Nanobody designs against a carboxyltransferase domain-containing protein from Rhodobacterales

A single arginine is the only charged residue in the target site considered here. Around it, loops and strands offer mostly hydrophobic and uncharged polar side chains, including a phenylalanine, a tryptophan and a run of small residues. The target is a carboxyltransferase domain-containing protein from Rhodobacterales, and the sequence used may be one domain of it. The binder is a nanobody. The structures are computed, and so is every change in binding, which comes from a model's scoring of predicted interfaces; nothing here is measured.

Target sequence: MQKNERYMTDNFPKMSFVGLDGILVQFSQEICENGNSAALAFRQEIEKKNHPYIIESSNSLTAAYFRIDIKIAAADSILNFFDDVLKEKNWYTSQLPSNRKLFTIPCVFGTDLAPQFEKVIKLAKLSRAQAISEFTRTKTRVMTIGFSPGQPYAGLLSEKWDVPRLAEVSKNVPKSALVCAIRQLIIFSNSTPTGWHHIGQTAFECFNSNRQQPILLNPGDEITFLEINPSELAQIKSNNSDGLGGVKISEIRT

Starting nanobody sequence: DVQLVESGGGLVQAGGSLGLSCAASGTNFIVAILGWYRQAPGKQREMVATSYPDGRTNYADSAKGRFTISRDNAKNTVYLQMNSLKPEDTAVYYCNYLDTDGGIFYPEYWGQGTQVTVSS

Numbering runs sequentially along each chain, so the nanobody numbers do not follow an antibody scheme. The target's arginine is Arg165. In the starting model, the binder's third loop supplies most of the interface. Asp99 forms a salt bridge with Arg165. Asp101 hydrogen-bonds through its backbone to Arg165 and Trp196, and through its side chain to Thr194 and the backbone of Gly195. Thr100 and Tyr106 pack on Phe147. Ile104 and Phe105 fill a hydrophobic area around the target's Ile31. From the first loop, Asn28 packs on Val169 and Ile30 on Pro193.

Trial 1 combines two mutations in the third loop, aspartate 99 to glutamate and aspartate 101 to glycine. The first residue holds the salt bridge to Arg165; the second holds the hydrogen bonds to Arg165, Thr194, Gly195 and Trp196. The double variant's affinity for the target is estimated to be far lower than that of the best design so far, which remains the start. The model gives no reliable placement for either new residue. Glycine has no side chain to replace aspartate's hydrogen bonds, a likely part of the loss, but the pair leaves glutamate's share unknown.

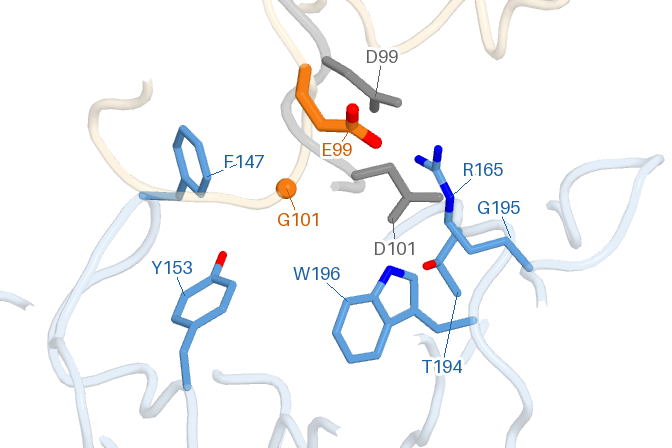
Close-up of aspartate 99 to glutamate and aspartate 101 to glycine, with the old side chains gray, the new ones orange and target residues including Arg165, Thr194 and Trp196 blue, the variant laid onto the earlier design's pose. In every panel, a dashed line is a polar contact in that particular model; some don't hold up in repeat predictions, and the text doesn't count them.

Trial 2 makes the mutation aspartate 101 to glycine alone, again removing the side chain that reaches Thr194 and the backbone of Gly195. In this variant, recognition of the target is predicted to be far poorer than in the best design so far, so the start is kept. The new contacts cannot be read with confidence. The likely reason is the missing side chain, since glycine cannot make the hydrogen bonds that aspartate's carboxylate makes.

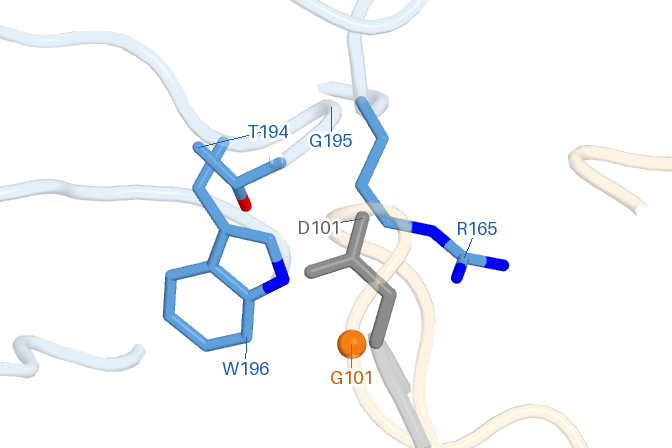
Close-up of aspartate 101 to glycine beside the target's Arg165, Thr194, Gly195 and Trp196, with the variant laid onto the earlier design's pose.

Trial 3 pairs glycine 103 to histidine with tyrosine 106 to leucine, both in the third loop. Gly103 lies lightly against the target's Tyr153, Ile182, Gln184 and Trp196, while Tyr106 packs on Phe147. The binder's grip on the target is predicted to be loosened by this pair, and the start stays in place. Neither new side chain has a dependable position in the model. Leucine gives up tyrosine's aromatic ring next to Phe147 and histidine adds bulk at a glycine; either may contribute, and the trial cannot separate them.

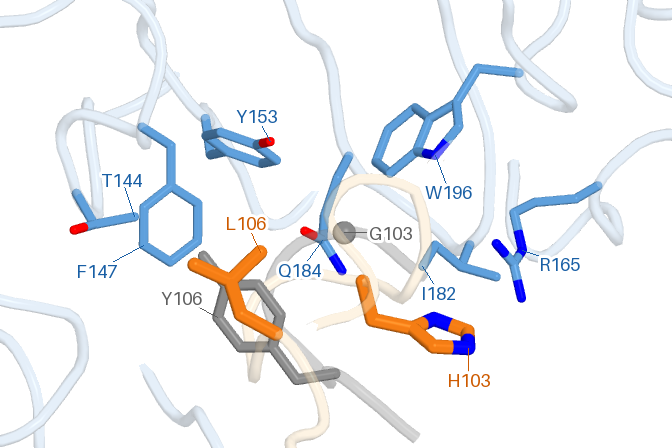
Close-up of glycine 103 to histidine and tyrosine 106 to leucine near the target's Phe147, Tyr153, Ile182, Gln184 and Trp196.

Trial 4 joins asparagine 28 to threonine, in the first loop, with isoleucine 104 to valine, in the third. Asn28 packs on Val169. Ile104 packs on the target's Ile31, Leu61, Met143, Tyr153 and Gln184, and its backbone hydrogen-bonds to Gln184. Carrying both mutations, the binder is predicted to be impaired in binding relative to the best design so far, still the start. The variant's contacts are too uncertain to interpret. Valine is smaller than isoleucine and may fill the hydrophobic area less well, though threonine 28 could equally be responsible.

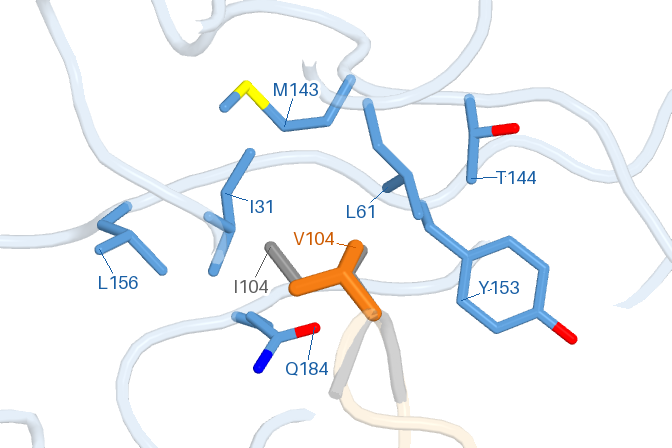
Close-up of the isoleucine 104 to valine part of the trial, among the target's Ile31, Leu61, Met143, Tyr153 and Gln184.

Trial 5 tests aspartate 101 to isoleucine, at the position whose side chain hydrogen-bonds to Thr194 and the backbone of Gly195. The interface is likely far worse than that of the best design so far, and the start is retained. No trustworthy contacts emerge for the isoleucine. Its side chain is hydrophobic and cannot hydrogen-bond, which probably explains much of the drop.

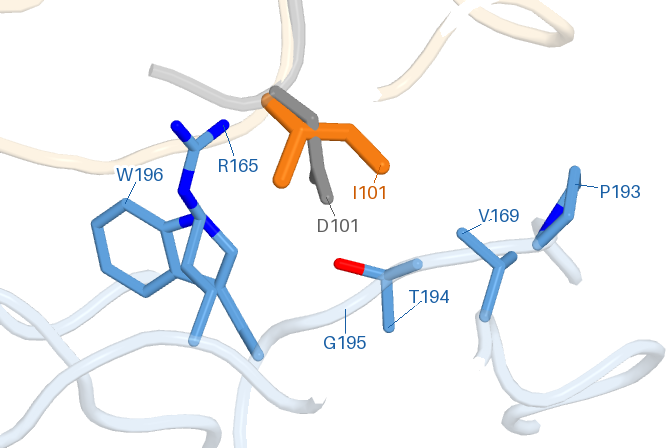
Close-up of aspartate 101 to isoleucine near the target's Arg165, Pro193, Thr194, Gly195 and Trp196, with the variant laid onto the earlier design's pose.

Trial 6 changes glycine 103 to leucine. The glycine makes only slight contact with Tyr153, Ile182, Gln184 and Trp196 on the target. The variant's affinity for the target is estimated to be lower than that of the best design so far, so the start carries forward. The leucine's position is not predicted with confidence. A plausible reading is that this spot has little room for a large side chain.

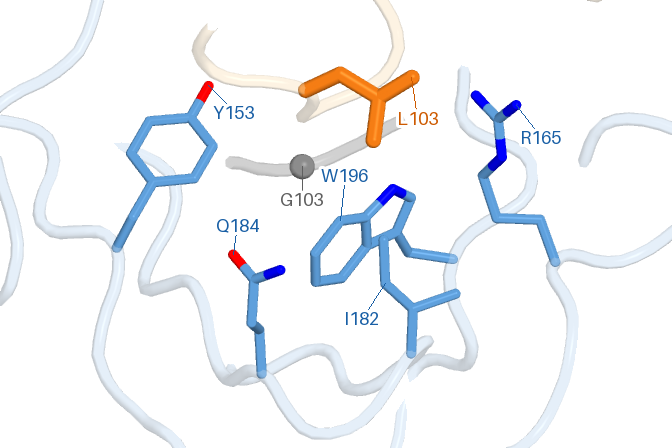
Close-up of glycine 103 to leucine near the target's Tyr153, Arg165, Ile182, Gln184 and Trp196.

Trial 7 makes the mutation aspartate 99 to glutamine, replacing the partner of Arg165 in the salt bridge. Recognition of the target is predicted to be poorer than in the best design so far, and the start is kept. How glutamine sits against the target remains unclear. It is polar but uncharged, so it cannot form the salt bridge, which is the likely cost.

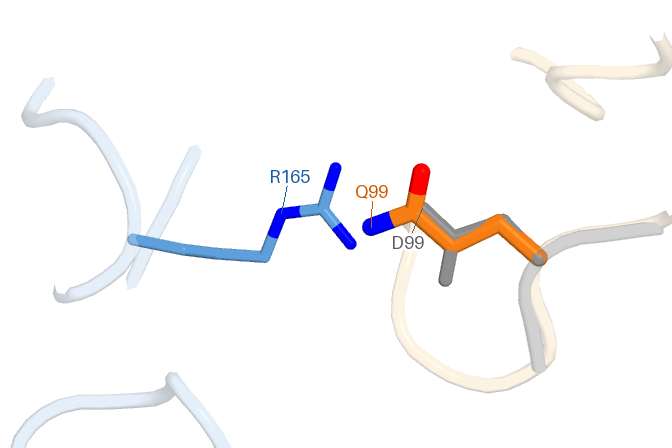
Close-up of aspartate 99 to glutamine facing the target's Arg165, with the variant laid onto the earlier design's pose.

Trial 8 changes the same residue, aspartate 99 to glycine, where the aspartate pairs with Arg165. The binder's grip on the target is predicted to be greatly loosened, leaving the start as the best design so far. The model offers no firm view of the new contacts. Glycine removes both the charge and the side chain, which fits a heavy loss.

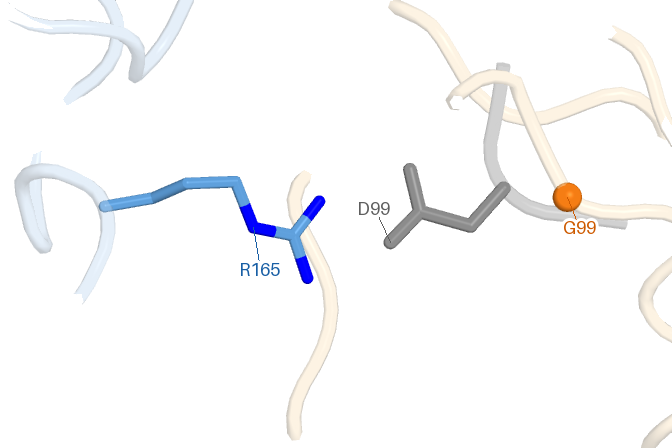
Close-up of aspartate 99 to glycine facing the target's Arg165, with the variant laid onto the earlier design's pose.

Trial 9 combines aspartate 99 to serine with glycine 102 to isoleucine. Asp99 holds the salt bridge to Arg165, and Gly102 only brushes Arg165, Ile182, Gln184 and Trp196. Carrying this pair, the binder is predicted to be impaired in binding relative to the best design so far, and the start remains. Neither replacement is placed reliably. Serine's lack of charge probably matters, while the effect of isoleucine 102 cannot be isolated.

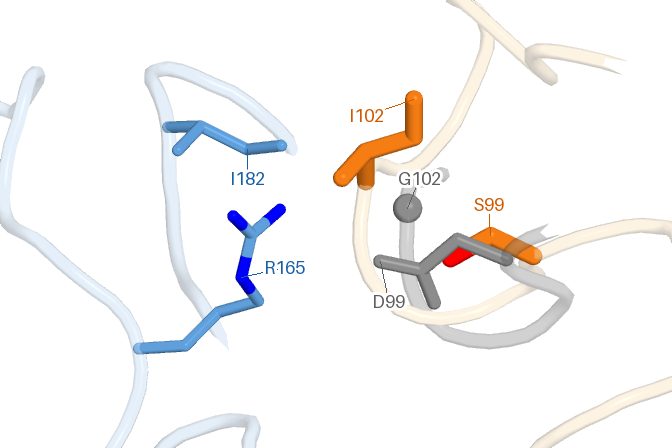
Close-up of aspartate 99 to serine and glycine 102 to isoleucine near the target's Arg165 and Ile182.

Trial 10 pairs glycine 102 to alanine with proline 107 to glutamate, both in the third loop. Gly102 has its light contacts with Arg165, Ile182, Gln184 and Trp196; Pro107 has no lasting contact with the target. The interface is likely better than that of the best design so far, so this variant replaces the start. Alanine 102 still touches Arg165, Ile182 and Gln184 lightly, and glutamate 107 stays off the target. Elsewhere, the binder's Ile30 and Val31 now pack on Val169, and its Pro53 on Pro193. These added contacts fit the gain, but they do not show which mutation brings it.

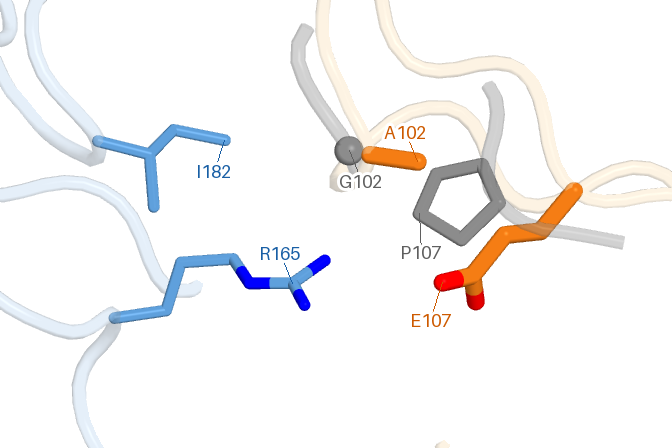
Close-up of glycine 102 to alanine and proline 107 to glutamate near the target's Arg165 and Ile182.

Trial 11 joins isoleucine 33 to alanine, in the first loop, with leucine 98 to asparagine, at the start of the third. Both old side chains pack on the target's Phe147. The double variant's affinity for the target is estimated to be higher than that of the best design so far, and it becomes the new best. Asparagine 98 still packs on Phe147, whereas alanine 33 has no stable contact with the target. The contacts do not explain the gain, and the two mutations are not separated.

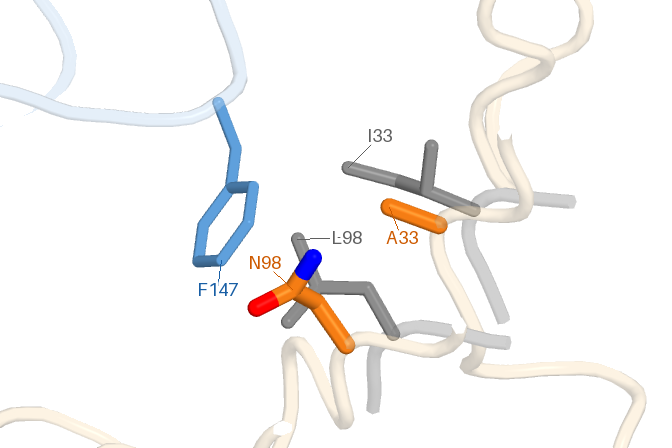
Close-up of isoleucine 33 to alanine and leucine 98 to asparagine near the target's Phe147.

Trial 12 returns to position 101 with aspartate 101 to histidine. In the current best, this aspartate keeps its hydrogen bonds to Arg165, Thr194, Gly195 and Trp196 and also packs on Thr194 and Trp196. Recognition of the target is predicted to be far poorer than in the best design so far, which is therefore unchanged. The histidine's backbone keeps its bonds to Arg165 and Trp196, and its side chain packs on Phe188, Thr194 and Trp196 and bonds to the backbone of Pro193. It loses the side-chain bonds to Thr194 and Gly195, and the larger ring seems a poor substitute for a compact, negatively charged group.

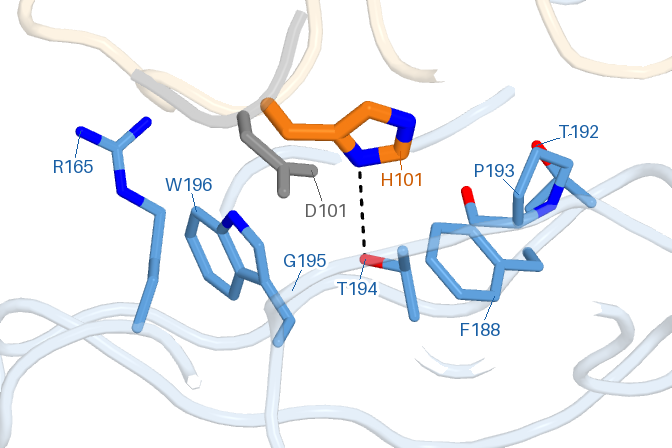
Close-up of aspartate 101 to histidine near the target's Arg165, Phe188, Pro193, Thr194, Gly195 and Trp196.

Trial 13 makes the mutation isoleucine 104 to leucine. The isoleucine packs on the target's Ile31, Leu61, Leu156 and Gln184, with a backbone hydrogen bond to Gln184. The binder's grip on the target is predicted to stay about as it was, and the best design so far keeps its isoleucine. Leucine packs on Ile31, Met143, Tyr153 and Gln184 and retains the backbone bond. The two side chains are alike in size and hydrophobicity, which probably accounts for the near-equal result.

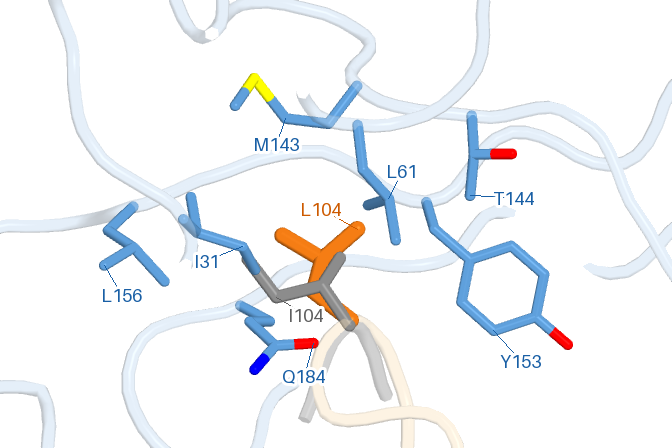
Close-up of isoleucine 104 to leucine among the target's Ile31, Leu61, Met143, Tyr153, Leu156 and Gln184.

Trial 14 changes threonine 100 to isoleucine, where the threonine packs on Phe147. Carrying this mutation, the binder is predicted to be improved in binding relative to the best design so far, and it takes that place. Isoleucine 100 still packs on Phe147. Nearby, Ile104 gains packing on Tyr153, and Phe105 on Ile31 and Leu156, while Asp101 no longer packs on Trp196. A larger, more hydrophobic side chain probably suits the aromatic Phe147 better than threonine does.

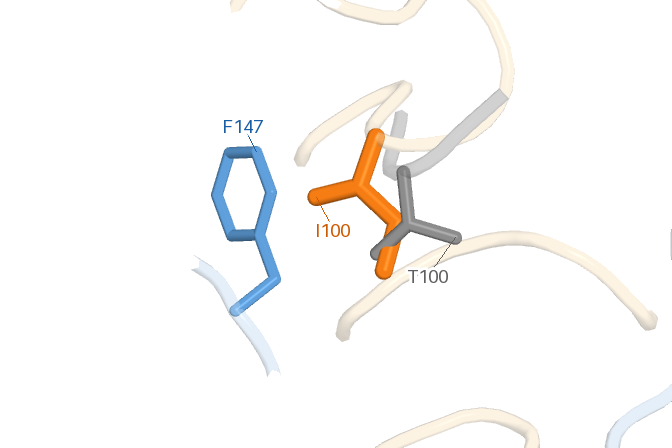
Close-up of threonine 100 to isoleucine beside the target's Phe147.

Trial 15 combines aspartate 54 to asparagine, in the second loop, with isoleucine 100 to leucine. Asp54 hydrogen-bonds to Ser148 and Asn190 and packs on Asn190 and Thr192; Ile100 packs on Phe147. The interface is likely far worse than that of the best design so far, which stands. Asparagine 54 has no steady contact with the target, and leucine 100 leaves Phe147 for a slight touch on Tyr153. Phe105 gains packing on Ile182, but Val31 loses Thr194, Pro53 loses Pro193, and Arg56 loses its bond to the backbone of Phe147. This broad loss of contacts fits the result, though it cannot be assigned to either mutation.

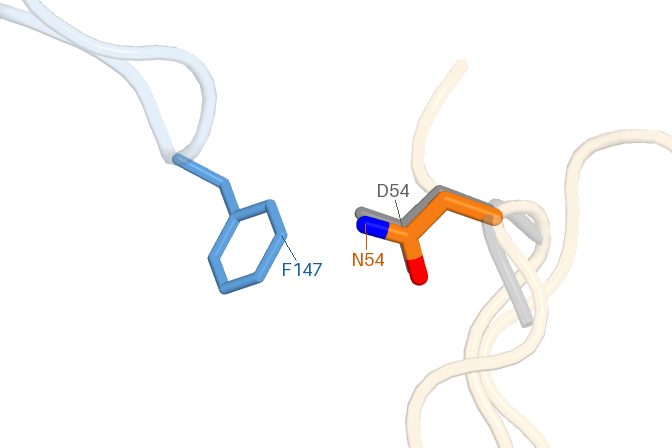
Close-up of the aspartate 54 to asparagine part of the trial near the target's Phe147, with the old binder laid onto the new pose.

Trial 16 tests asparagine 28 to isoleucine in the first loop, where the asparagine makes only slight contact with Val169. The variant's affinity for the target is estimated to be far lower than that of the best design so far, which is not replaced. Isoleucine 28 makes no lasting contact with the target, and neighboring Ile30 loses its packing on Val169. That lost contact points the same way as the outcome but hardly explains its size.

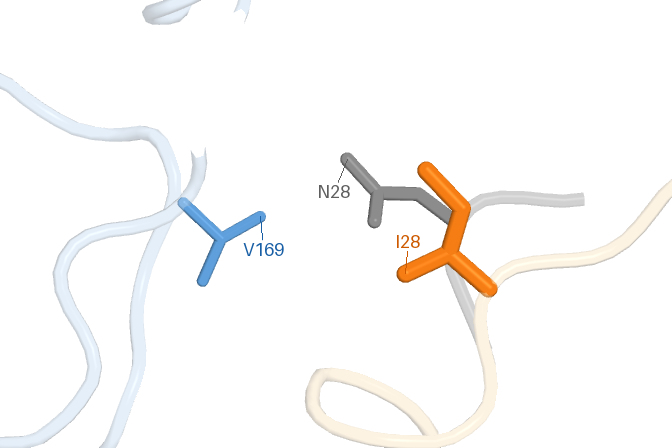
Close-up of asparagine 28 to isoleucine near the target's Val169.

The best design overall is the variant from trial 14, predicted to bind far better than the start. It carries alanine 33, asparagine 98, isoleucine 100, alanine 102 and glutamate 107.

Final nanobody sequence: DVQLVESGGGLVQAGGSLGLSCAASGTNFIVAALGWYRQAPGKQREMVATSYPDGRTNYADSAKGRFTISRDNAKNTVYLQMNSLKPEDTAVYYCNYNDIDAGIFYEEYWGQGTQVTVSS

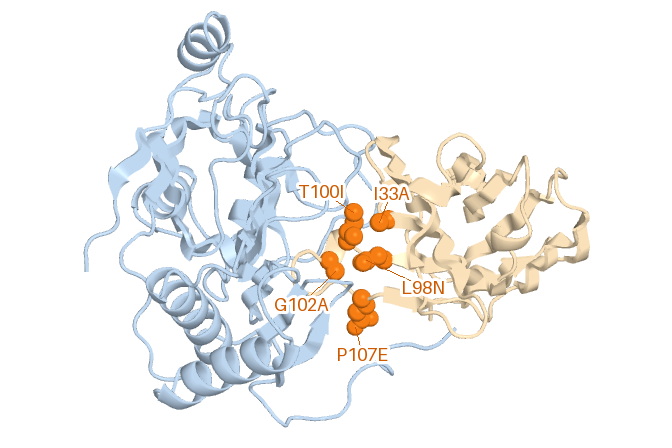
The whole final complex, with the target pale blue, the binder pale orange and the side chains that differ from the start shown as orange spheres.

For this target, the predictions favor a third loop with aspartate at both 99 and 101. At 99, a negative charge answers Arg165, and the uncharged replacements all score worse, serine only in a pair; glutamate is never tested alone. At 101, a compact side chain that can bond to Thr194 and the backbone of Gly195 is preferred, and glycine, isoleucine and histidine are each predicted to be far worse.

Between them, position 100 favors isoleucine over threonine against Phe147; leucine there is tested only alongside a change at 54. Position 104 wants a hydrophobic side chain for the area around Ile31 and Gln184. Isoleucine and leucine are predicted to serve about equally, while valine is in doubt because it is tried only with a change at 28. Position 103 is best left as glycine, since leucine is predicted to be worse, as is histidine within a pair. Alanine at 102 and glutamate at 107 belong to a favorable pair, as do alanine 33 and asparagine 98, but no single member can be credited.

In the other loops, Asn28 is worth keeping, since isoleucine there is predicted to cost much. Asp54 and Arg56 hydrogen-bond around Phe147, Ser148 and Asn190 in the final model, and Ile30, Val31 and Pro53 pack around Val169 and Pro193. These are sensible contacts to preserve, although Asp54 is changed only within a pair and the others are never mutated. The main things to avoid are losing the negative charge opposite Arg165, replacing Asp101, and adding bulk at Gly103.